# Tuning a nanobody's interface with a DUF5655 protein

The starting design was a 120-residue nanobody, modelled with all three of its CDR loops against a DUF5655 domain-containing protein from Actinomycetota. Every structure and binding effect described here was predicted by computer, and none was measured in a laboratory.

Target sequence: MDRWTVEDALEDSRCGLAVHEAVLAALRTAGPVEVHPTRTQVAYRRRRAFAWLWWPGRWLRHPTADVVLTVSLGRVDDSPRWKEVVHPTRLHWVHHLEVSTAADVDAQVAAWLREAYDRAG

Starting nanobody: EVQLAESGGGLVEPGGSLRLSCAASGRTSGIFISGWGRQAPGKQRELVATITLEGGTDYVDSVKGRFTISRDNAKNTVYLQMNSLKPEDTAVYYCNALYFNDDLERLESWGQGTQVTVSS

This is the structural model for those sequences.
């Protein structure tokens, strides 16, 4: 149904497509997930979106990472790996992870994705 | 949604200065990147300066050293100080915000724009 593809959203990144595949692999044991690409991002969704993959170079001329993986949790996670945490609503904290390679989607990231997945259902 | 209102544009001589302001209203707690873009006649709109939630700034080369983006969080306002203005800076300037709304949609808002004209 979408007018955009994952490739459209991530075409300017070096590793975005590989990171996308790693995110899907990390979520495979958690259950079904909807993938909603737009021109500027890939959203991962159950009843609501719980994670997003996006290229920061559209907004930053000198980004420090190739892509950003954003994960919504019901808590503040205090890991130093998070570049930034935003609190848009009372019950949701969105955490921005800078990602330079698909290998950055490791066991810790997979655990965060599964926590976010479980909470979004 | 986040609404953005620009002010401070006008007519100025080359070498002059202007300060643009962008007031954000609505659900502003989700904003994580703010910026200024501009659109000159016959050209596409482009971001020229951005500021992150942490205060990190970024500029396109053509304005670096002349323009300064800053933020007053208490007022939900972002500024663009423009010095040493050139005729090439003539454009409509738009405020920009990247944010998450109440439904956890990642959205982008642009203001209505303010005209900056640098007379030759």
């Amino acid at each position: 149904m979408d007018r955009w593809t994952v490739e459209d959203a991530l075409e300017d990144s070096r590793c975005g497509l590989a990171v996308h595949e790693a995110v899907l692999a990390a979520l495979r044991t958690a259950g079904p997930v909807e993938v909603h690409p737009t021109r500027t991002q890939v959203a991962y969704r159950r009843r609501r979106a719980f994670a997003w993959l996006w290229w920061p170079g559209r907004w930053l001329r000198h980004p420090t990472a190739d892509v950003v993986l954003t994960v919504s949790l019901g808590r503040v996670d205090d890991s130093p790996r998070w570049k930034e945490v935003v609190h848009p609503t009372r019950l949701h904290w969105v955490h921005h992870l800078e990602v330079s390679t698909a290998a950055d989607v490791d066991a810790q990231v997979a655990a965060w994705l599964r926590e976010a997945y479980d909470r979004a259902g | 949604e986040v609404q953005l209102a620009e002010s401070g544009g006008g007519l100025v001589e080359p070498g002059g200065s202007l300060r643009l302001s962008c007031a954000a209203s609505g659900r502003t707690s989700g904003i994580f990147i703010s910026g200024w873009g501009r659109q000159a006649p016959g050209k596409q709109r482009e971001l020229v300066a951005t500021i992150t939630l942490e205060g990190g700034t970024d500029y396109v080369d053509s304005v670096k050293g002349r323009f300064t983006i800053s933020r007053d969080n208490a007022k939900n306002t972002v500024y663009l100080q423009m010095n040493s203005l050139k005729p090439e800076d003539t454009a409509v300037y738009y405020c920009n915000a990247l944010y998450f709304n109440d439904d956890l949609e990642r959205l982008e808002s642009w203001g209505q724009g303010t005209q900056v004209t640098v007379s030759s």

Residues are numbered sequentially along each chain, not by an antibody scheme. The binder's I33, L47 and L98 gathered around target W59, a tryptophan in a helix, while binder T50 and E108 hydrogen-bonded to it. Binder F32, F100, L104 and R106 lay on a group of target strands bearing W52, W54, V86, V94 and H96. In CDR2, L53 and E54 met target E84, and D58 reached the target loop running from L60 to H62. Binder S29 and D102 sat by another target loop, at P88 and T89.

Each variant carried one mutation, made on the best design so far and compared with it.

## Nonpolar contacts in CDR3 and CDR2

The first variant changed L to R at position 98, and its predicted binding was far weaker than that of the starting design. This CDR3 leucine had rested against target W59. With arginine, the complex could not be modelled reliably, so there were no new contacts to inspect. A plausible reading is that a charged group, which is costly to strip of water, suited this place beside the tryptophan poorly. L98 stayed.

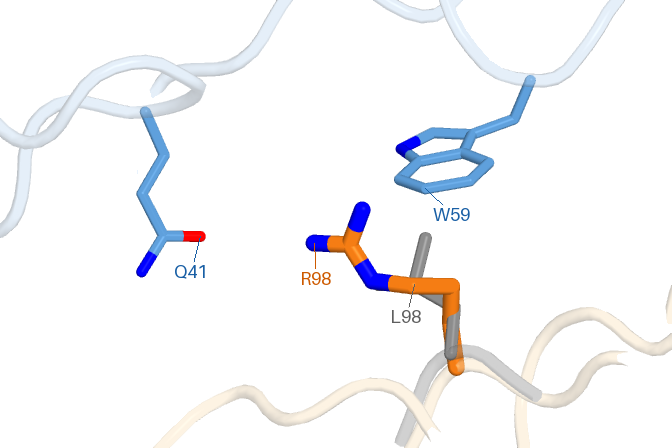
L to R at binder position 98, with the old side chain in gray, the new one in orange, and target Q41 and W59 in blue. The close-ups each come from a single predicted structure, whose polar contacts are dashed; a bond that most other predictions lack is treated as absent in the text.

After F to L at position 100, modelled binding moved sharply downward from the starting design. The CDR3 phenylalanine had touched target W52, T70, P88, V94 and H96, and the variant gave no trustworthy placement on the target. Leucine is also hydrophobic, so the result suggests that this patch called for the size or flat face of the ring. F100 was retained.

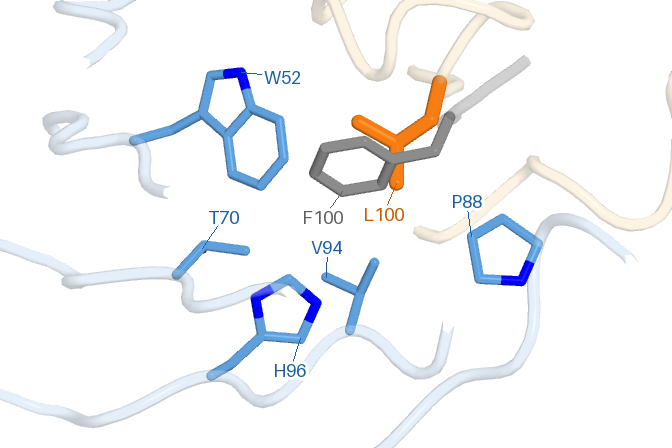
F to L at binder position 100, with target W52, T70, P88, V94 and H96.

For the variant with L to R at position 53, predicted affinity was far lower than the starting design's. In CDR2, L53 had leaned on target E84 and hydrogen-bonded to it through its own backbone. An arginine beside a glutamate might suggest a salt bridge, but no dependable bound structure emerged, leaving the cause of the drop uncertain. The mutation was discarded.

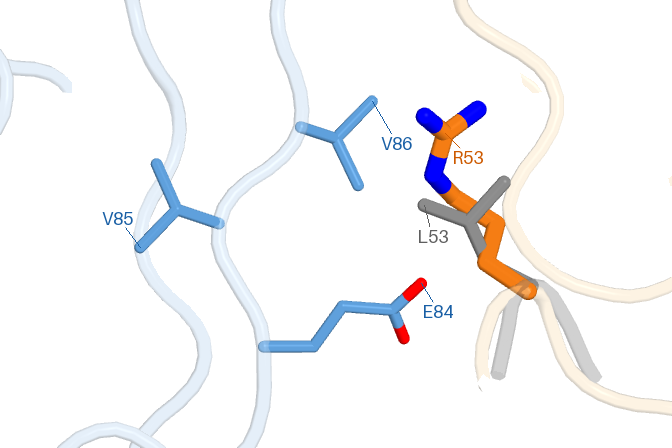
L to R at binder position 53, with target E84, V85 and V86.

## Around target W59 and E84

The variant with N to L at position 96 was predicted to be a better binder than the starting design. At the base of CDR3, both side chains only grazed target W59. Elsewhere, binder L53 gained contact with target V86, and binder E108 lost its hydrogen bond to W59. These shifts do not clearly explain the gain, although leucine may have suited the nonpolar surroundings of W59 better than an amide did. L96 was carried forward.

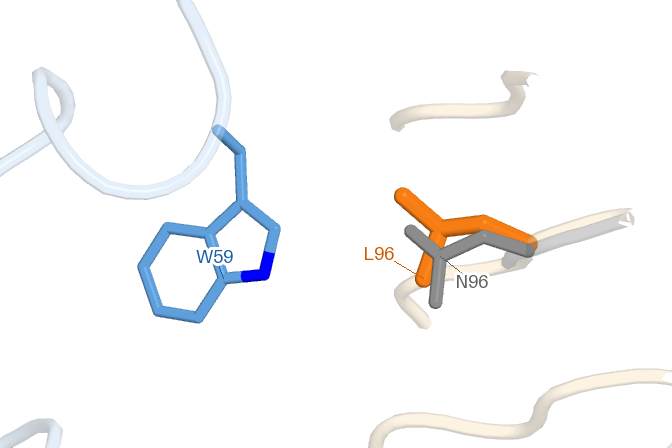
N to L at binder position 96, with target W59.

The prediction for E to Y at position 54 placed it above the best design so far. In that design, the CDR2 glutamate had formed a salt bridge with target K83 but also sat near the negative charge of target E84. Tyrosine gave up the salt bridge, kept the backbone hydrogen bond to E84, lay against that residue and added a hydrogen bond to the backbone of target V85.

Other binder residues responded too: T52 hydrogen-bonded to E84, L96 settled against target W59, and E108 regained its bond to W59. Relief of charge repulsion and the new hydrogen bonds probably outweighed the lost ion pair. Y54 joined L96 in the best design so far.

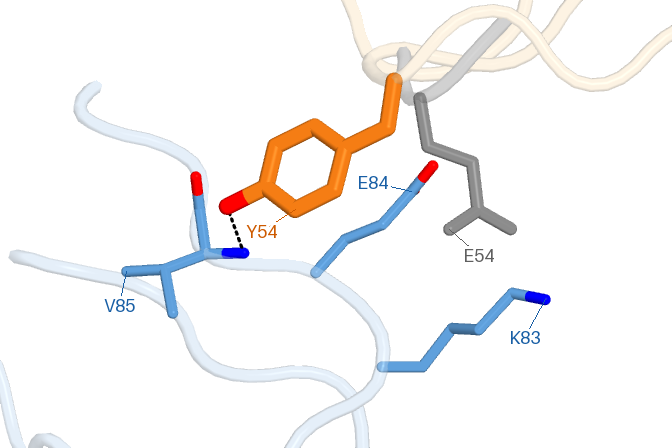
E to Y at binder position 54, with target K83, E84 and V85.

Next came I to R at position 33, whose computed binding was far weaker than that of the best design so far. The CDR1 isoleucine had touched target W59, whereas arginine formed a salt bridge with target E84. Binder T52 and Y54 lost their hydrogen bonds to E84, and binder E108 no longer lay against W59. The new salt bridge seems to have cost both a nonpolar contact and an existing polar network. I33 was kept.

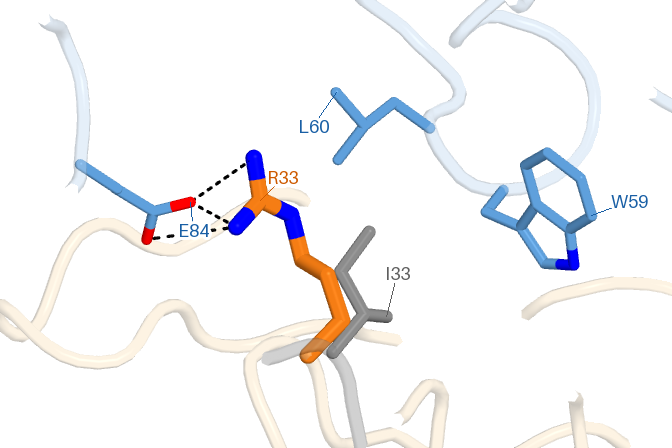
I to R at binder position 33, with target W59, L60 and E84.

## The target tryptophans W54 and W59

With R to M at position 106, modelled binding moved upward from the best design so far. The CDR3 arginine had hydrogen-bonded to target Q41 and stretched along target Q41, W54 and W59. Methionine kept those neighbours and bonded to Q41 through its backbone. Binder I33 gained contact with target W54, while binder E108 traded its packing against W59 for a salt bridge with target R39.

Methionine is long and flexible like arginine but uncharged, which likely made it easier to bury beside the tryptophans. M106 was carried forward with Y54 and L96.

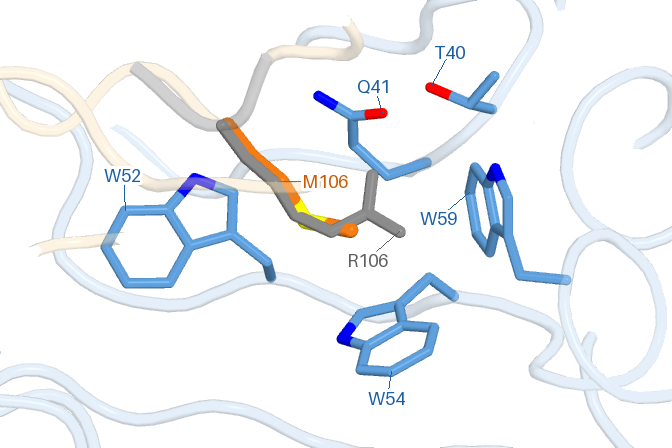
R to M at binder position 106, with target T40, Q41, W52, W54 and W59.

For I to F at position 33, expected affinity was lower than that of the best design so far. Isoleucine had contacted target W54 and W59, and phenylalanine shifted to W59 and L60. Binder L53 gained contact with target E84, but binder T50 lost its bond to the W59 backbone, binder D58 its contact with L60, and binder D61 its bond to target H62. Together with the arginine result, this suggests that larger side chains here disturbed their neighbours. Isoleucine again stayed.

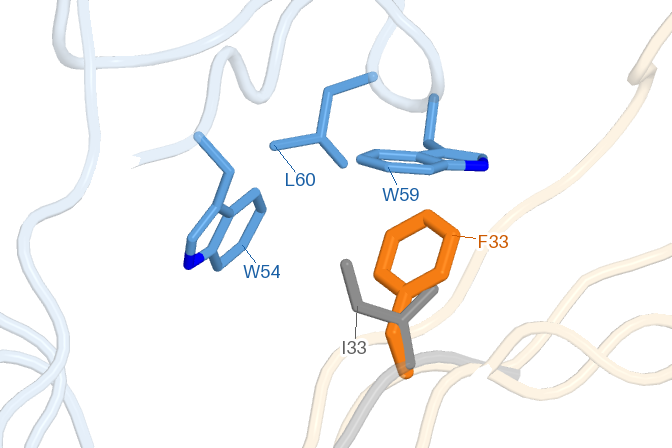
I to F at binder position 33, with target W54, W59 and L60.

## CDR2 at the E84 strand and the H62 loop

The variant with Y to F at position 54 was predicted to be a worse binder than the best design so far. Phenylalanine, which lacks only tyrosine's hydroxyl, still rested on target E84, but the hydrogen bonds to E84 and the backbone of target V85 disappeared. Binder I33 also drew away from target W54 and W59, and binder V60 from target R61. The hydroxyl may therefore have helped hold CDR2 against the strand. Y54 remained.

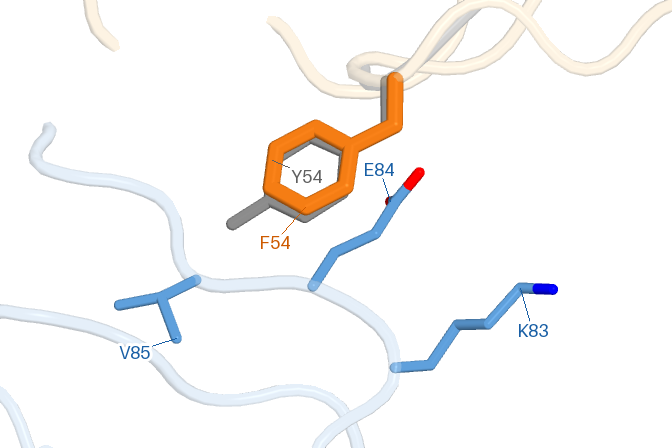
Y to F at binder position 54, with target K83, E84 and V85.

Modelling of D to N at position 58 put it below the best design so far. The CDR2 aspartate had nestled against target L60, R61 and H62, hydrogen-bonding to the backbone of R61 and H62 and to the H62 side chain. Asparagine kept only the L60 contact. Binder I33 also reached L60, while binder V60 lost touch with R61.

The two side chains are nearly the same size, but asparagine removes the charge and replaces an acceptor oxygen with a donor group. The loop probably favored the carboxylate as a hydrogen-bond acceptor, and D58 was retained.

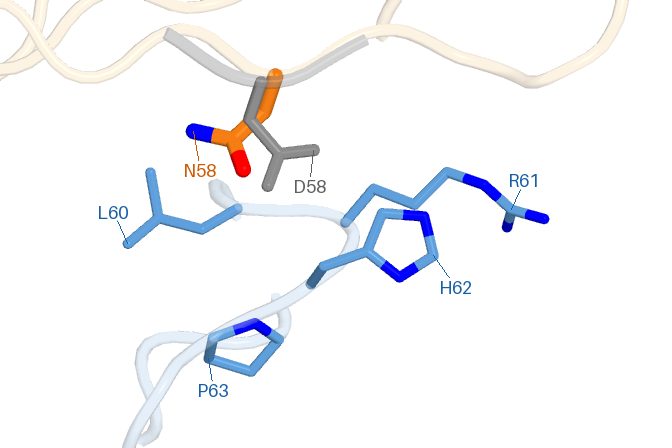
D to N at binder position 58, with target L60, R61, H62 and P63.

## The P88 loop and its flanking strands

The next variant changed S to T at position 29, and its predicted binding was on par with the best design so far. At this CDR1 position, both residues touched target P88 and hydrogen-bonded to its backbone. Threonine preserved the hydroxyl, and its extra methyl group apparently made little difference. The design kept S29.

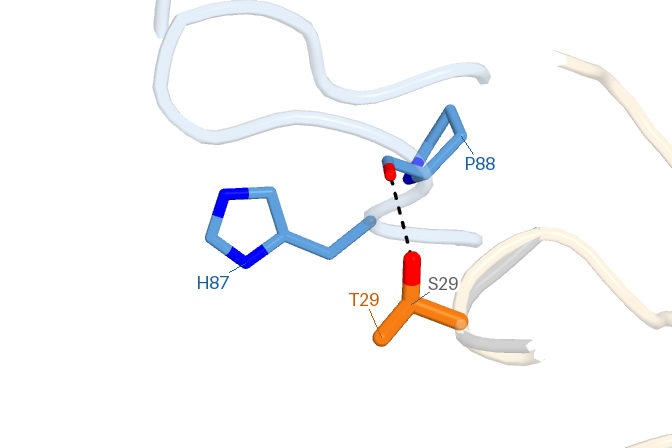
S to T at binder position 29, with target H87 and P88.

After L to F at position 104, computed binding fell far below that of the best design so far. The CDR3 leucine had contacted target W52 and H92. Phenylalanine kept both, reached target R48 and V94, and bonded to W52 through its backbone. Binder Y54 also gained contact with target K83.

However, binder I33 and L96 lost their packing against target W59, and binder D61 lost its bond to target H62. The bulkier ring may have shifted the nanobody, enlarging the local contact at the expense of the overall fit. L104 stayed.

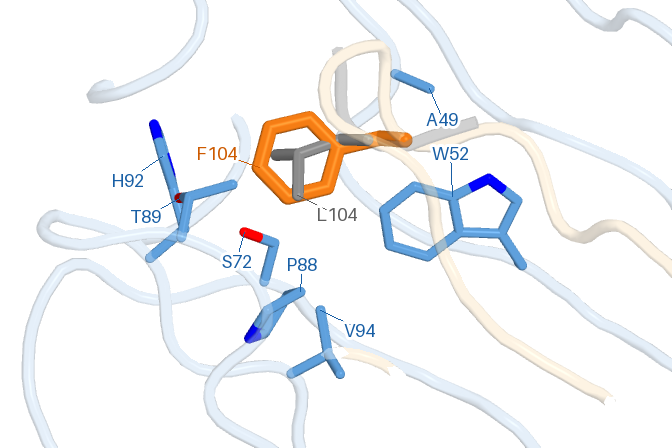
L to F at binder position 104, with nearby target residues including W52, H92 and V94.

For Y to S at position 54, predicted affinity was similar to that of the best design so far. Serine stayed against target E84 and kept its backbone hydrogen bond there, replacing the bond to target V85 with a side-chain bond to E84. Binder I33 lost contact with target W59, and binder V60 with target R61, at no evident net cost. That serine matched tyrosine where phenylalanine had not suggests that the hydroxyl mattered more than the ring. With no gain, Y54 was retained.

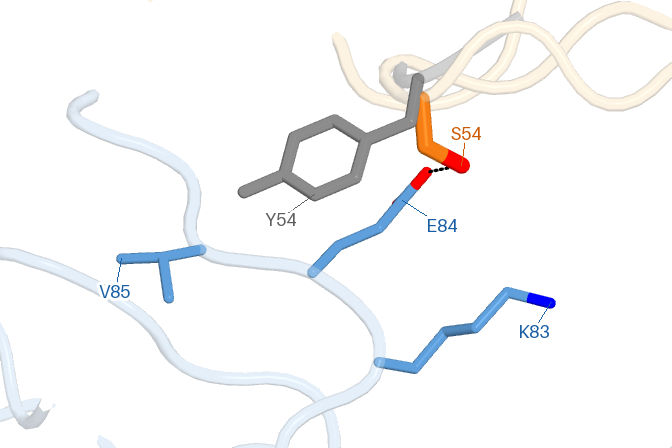
Y to S at binder position 54, with target K83, E84 and V85.

The variant with Y to W at position 54 was modelled as a worse binder than the best design so far. Tryptophan lay against target K83 and E84 and kept the backbone bond to E84, but its side chain made no hydrogen bond to replace the one with target V85. Binder I33 lost contact with target W59, although serine had tolerated that same loss. The missing side-chain bond was thus the likelier explanation, and tyrosine stayed.

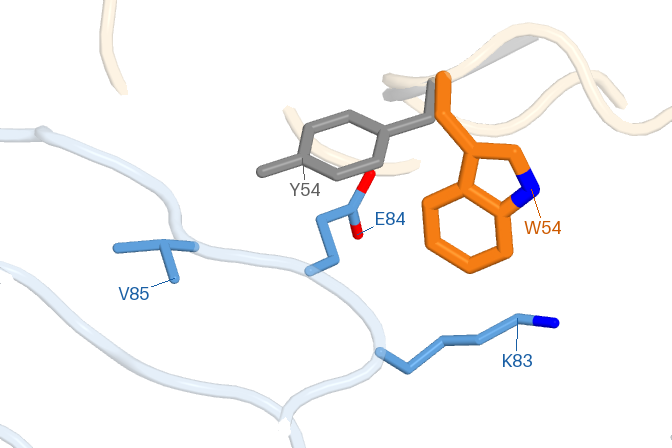
Y to W at binder position 54, with target K83, E84 and V85.

The prediction for D to N at position 102 placed it level with the best design so far. This CDR3 aspartate had only brushed target P88 and T89, and asparagine lightly touched T89 alone. Binder F100 lost contact with target H96 without a clear penalty. Unlike the carboxylate at position 58, this one had been scarcely engaged, which probably explains why the same mutation was tolerated here. It was not carried forward.

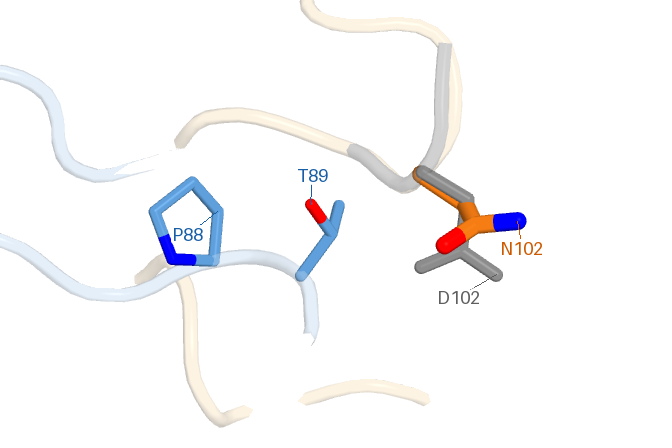
D to N at binder position 102, with target P88 and T89.

## The whole interface

The best design overall combined E to Y at position 54, N to L at position 96 and R to M at position 106. It was predicted to bind far better than the starting design, and its interface was modelled with confidence.

Final nanobody: EVQLAESGGGLVEPGGSLRLSCAASGRTSGIFISGWGRQAPGKQRELVATITLYGGTDYVDSVKGRFTISRDNAKNTVYLQMNSLKPEDTAVYYCLALYFNDDLEMLESWGQGTQVTVSS

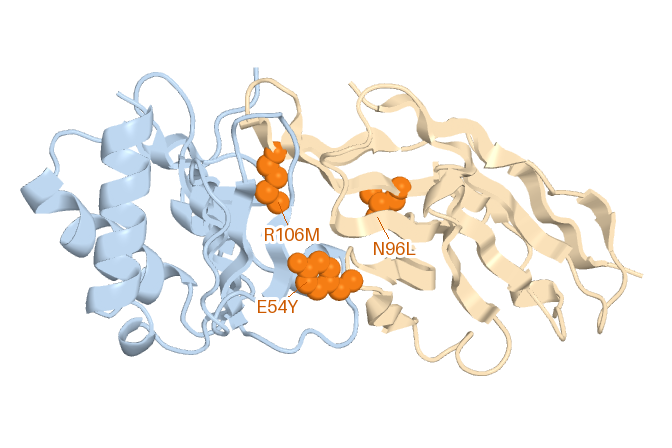
The final complex, with the target in pale blue, the binder in pale orange and the side chains that differ from the start as orange spheres.

The predictions favor a binder that covers the target's tryptophans with uncharged side chains of fitting size. Around target W54 and W59, that means isoleucine at binder position 33, leucine at 96 and 98, and methionine at 106. Beside target W52, it means phenylalanine at 100 and leucine at 104. Binder F32 and L47 also contributed to this nonpolar surface, but were never varied.

Among the polar contacts, the predictions favor aspartate at binder position 58 for the target's R61 and H62, and a hydroxyl-bearing tyrosine or serine at 54 for the E84 strand. Binder positions 29 and 102 tolerated the conservative mutations tried. The choices to avoid are arginine at 33, 53 or 98, phenylalanine at 33 or 104, leucine at 100, asparagine at 58, and phenylalanine or tryptophan at 54. In these models, a new salt bridge or a broader local contact was no guarantee of stronger predicted binding when contacts elsewhere came apart.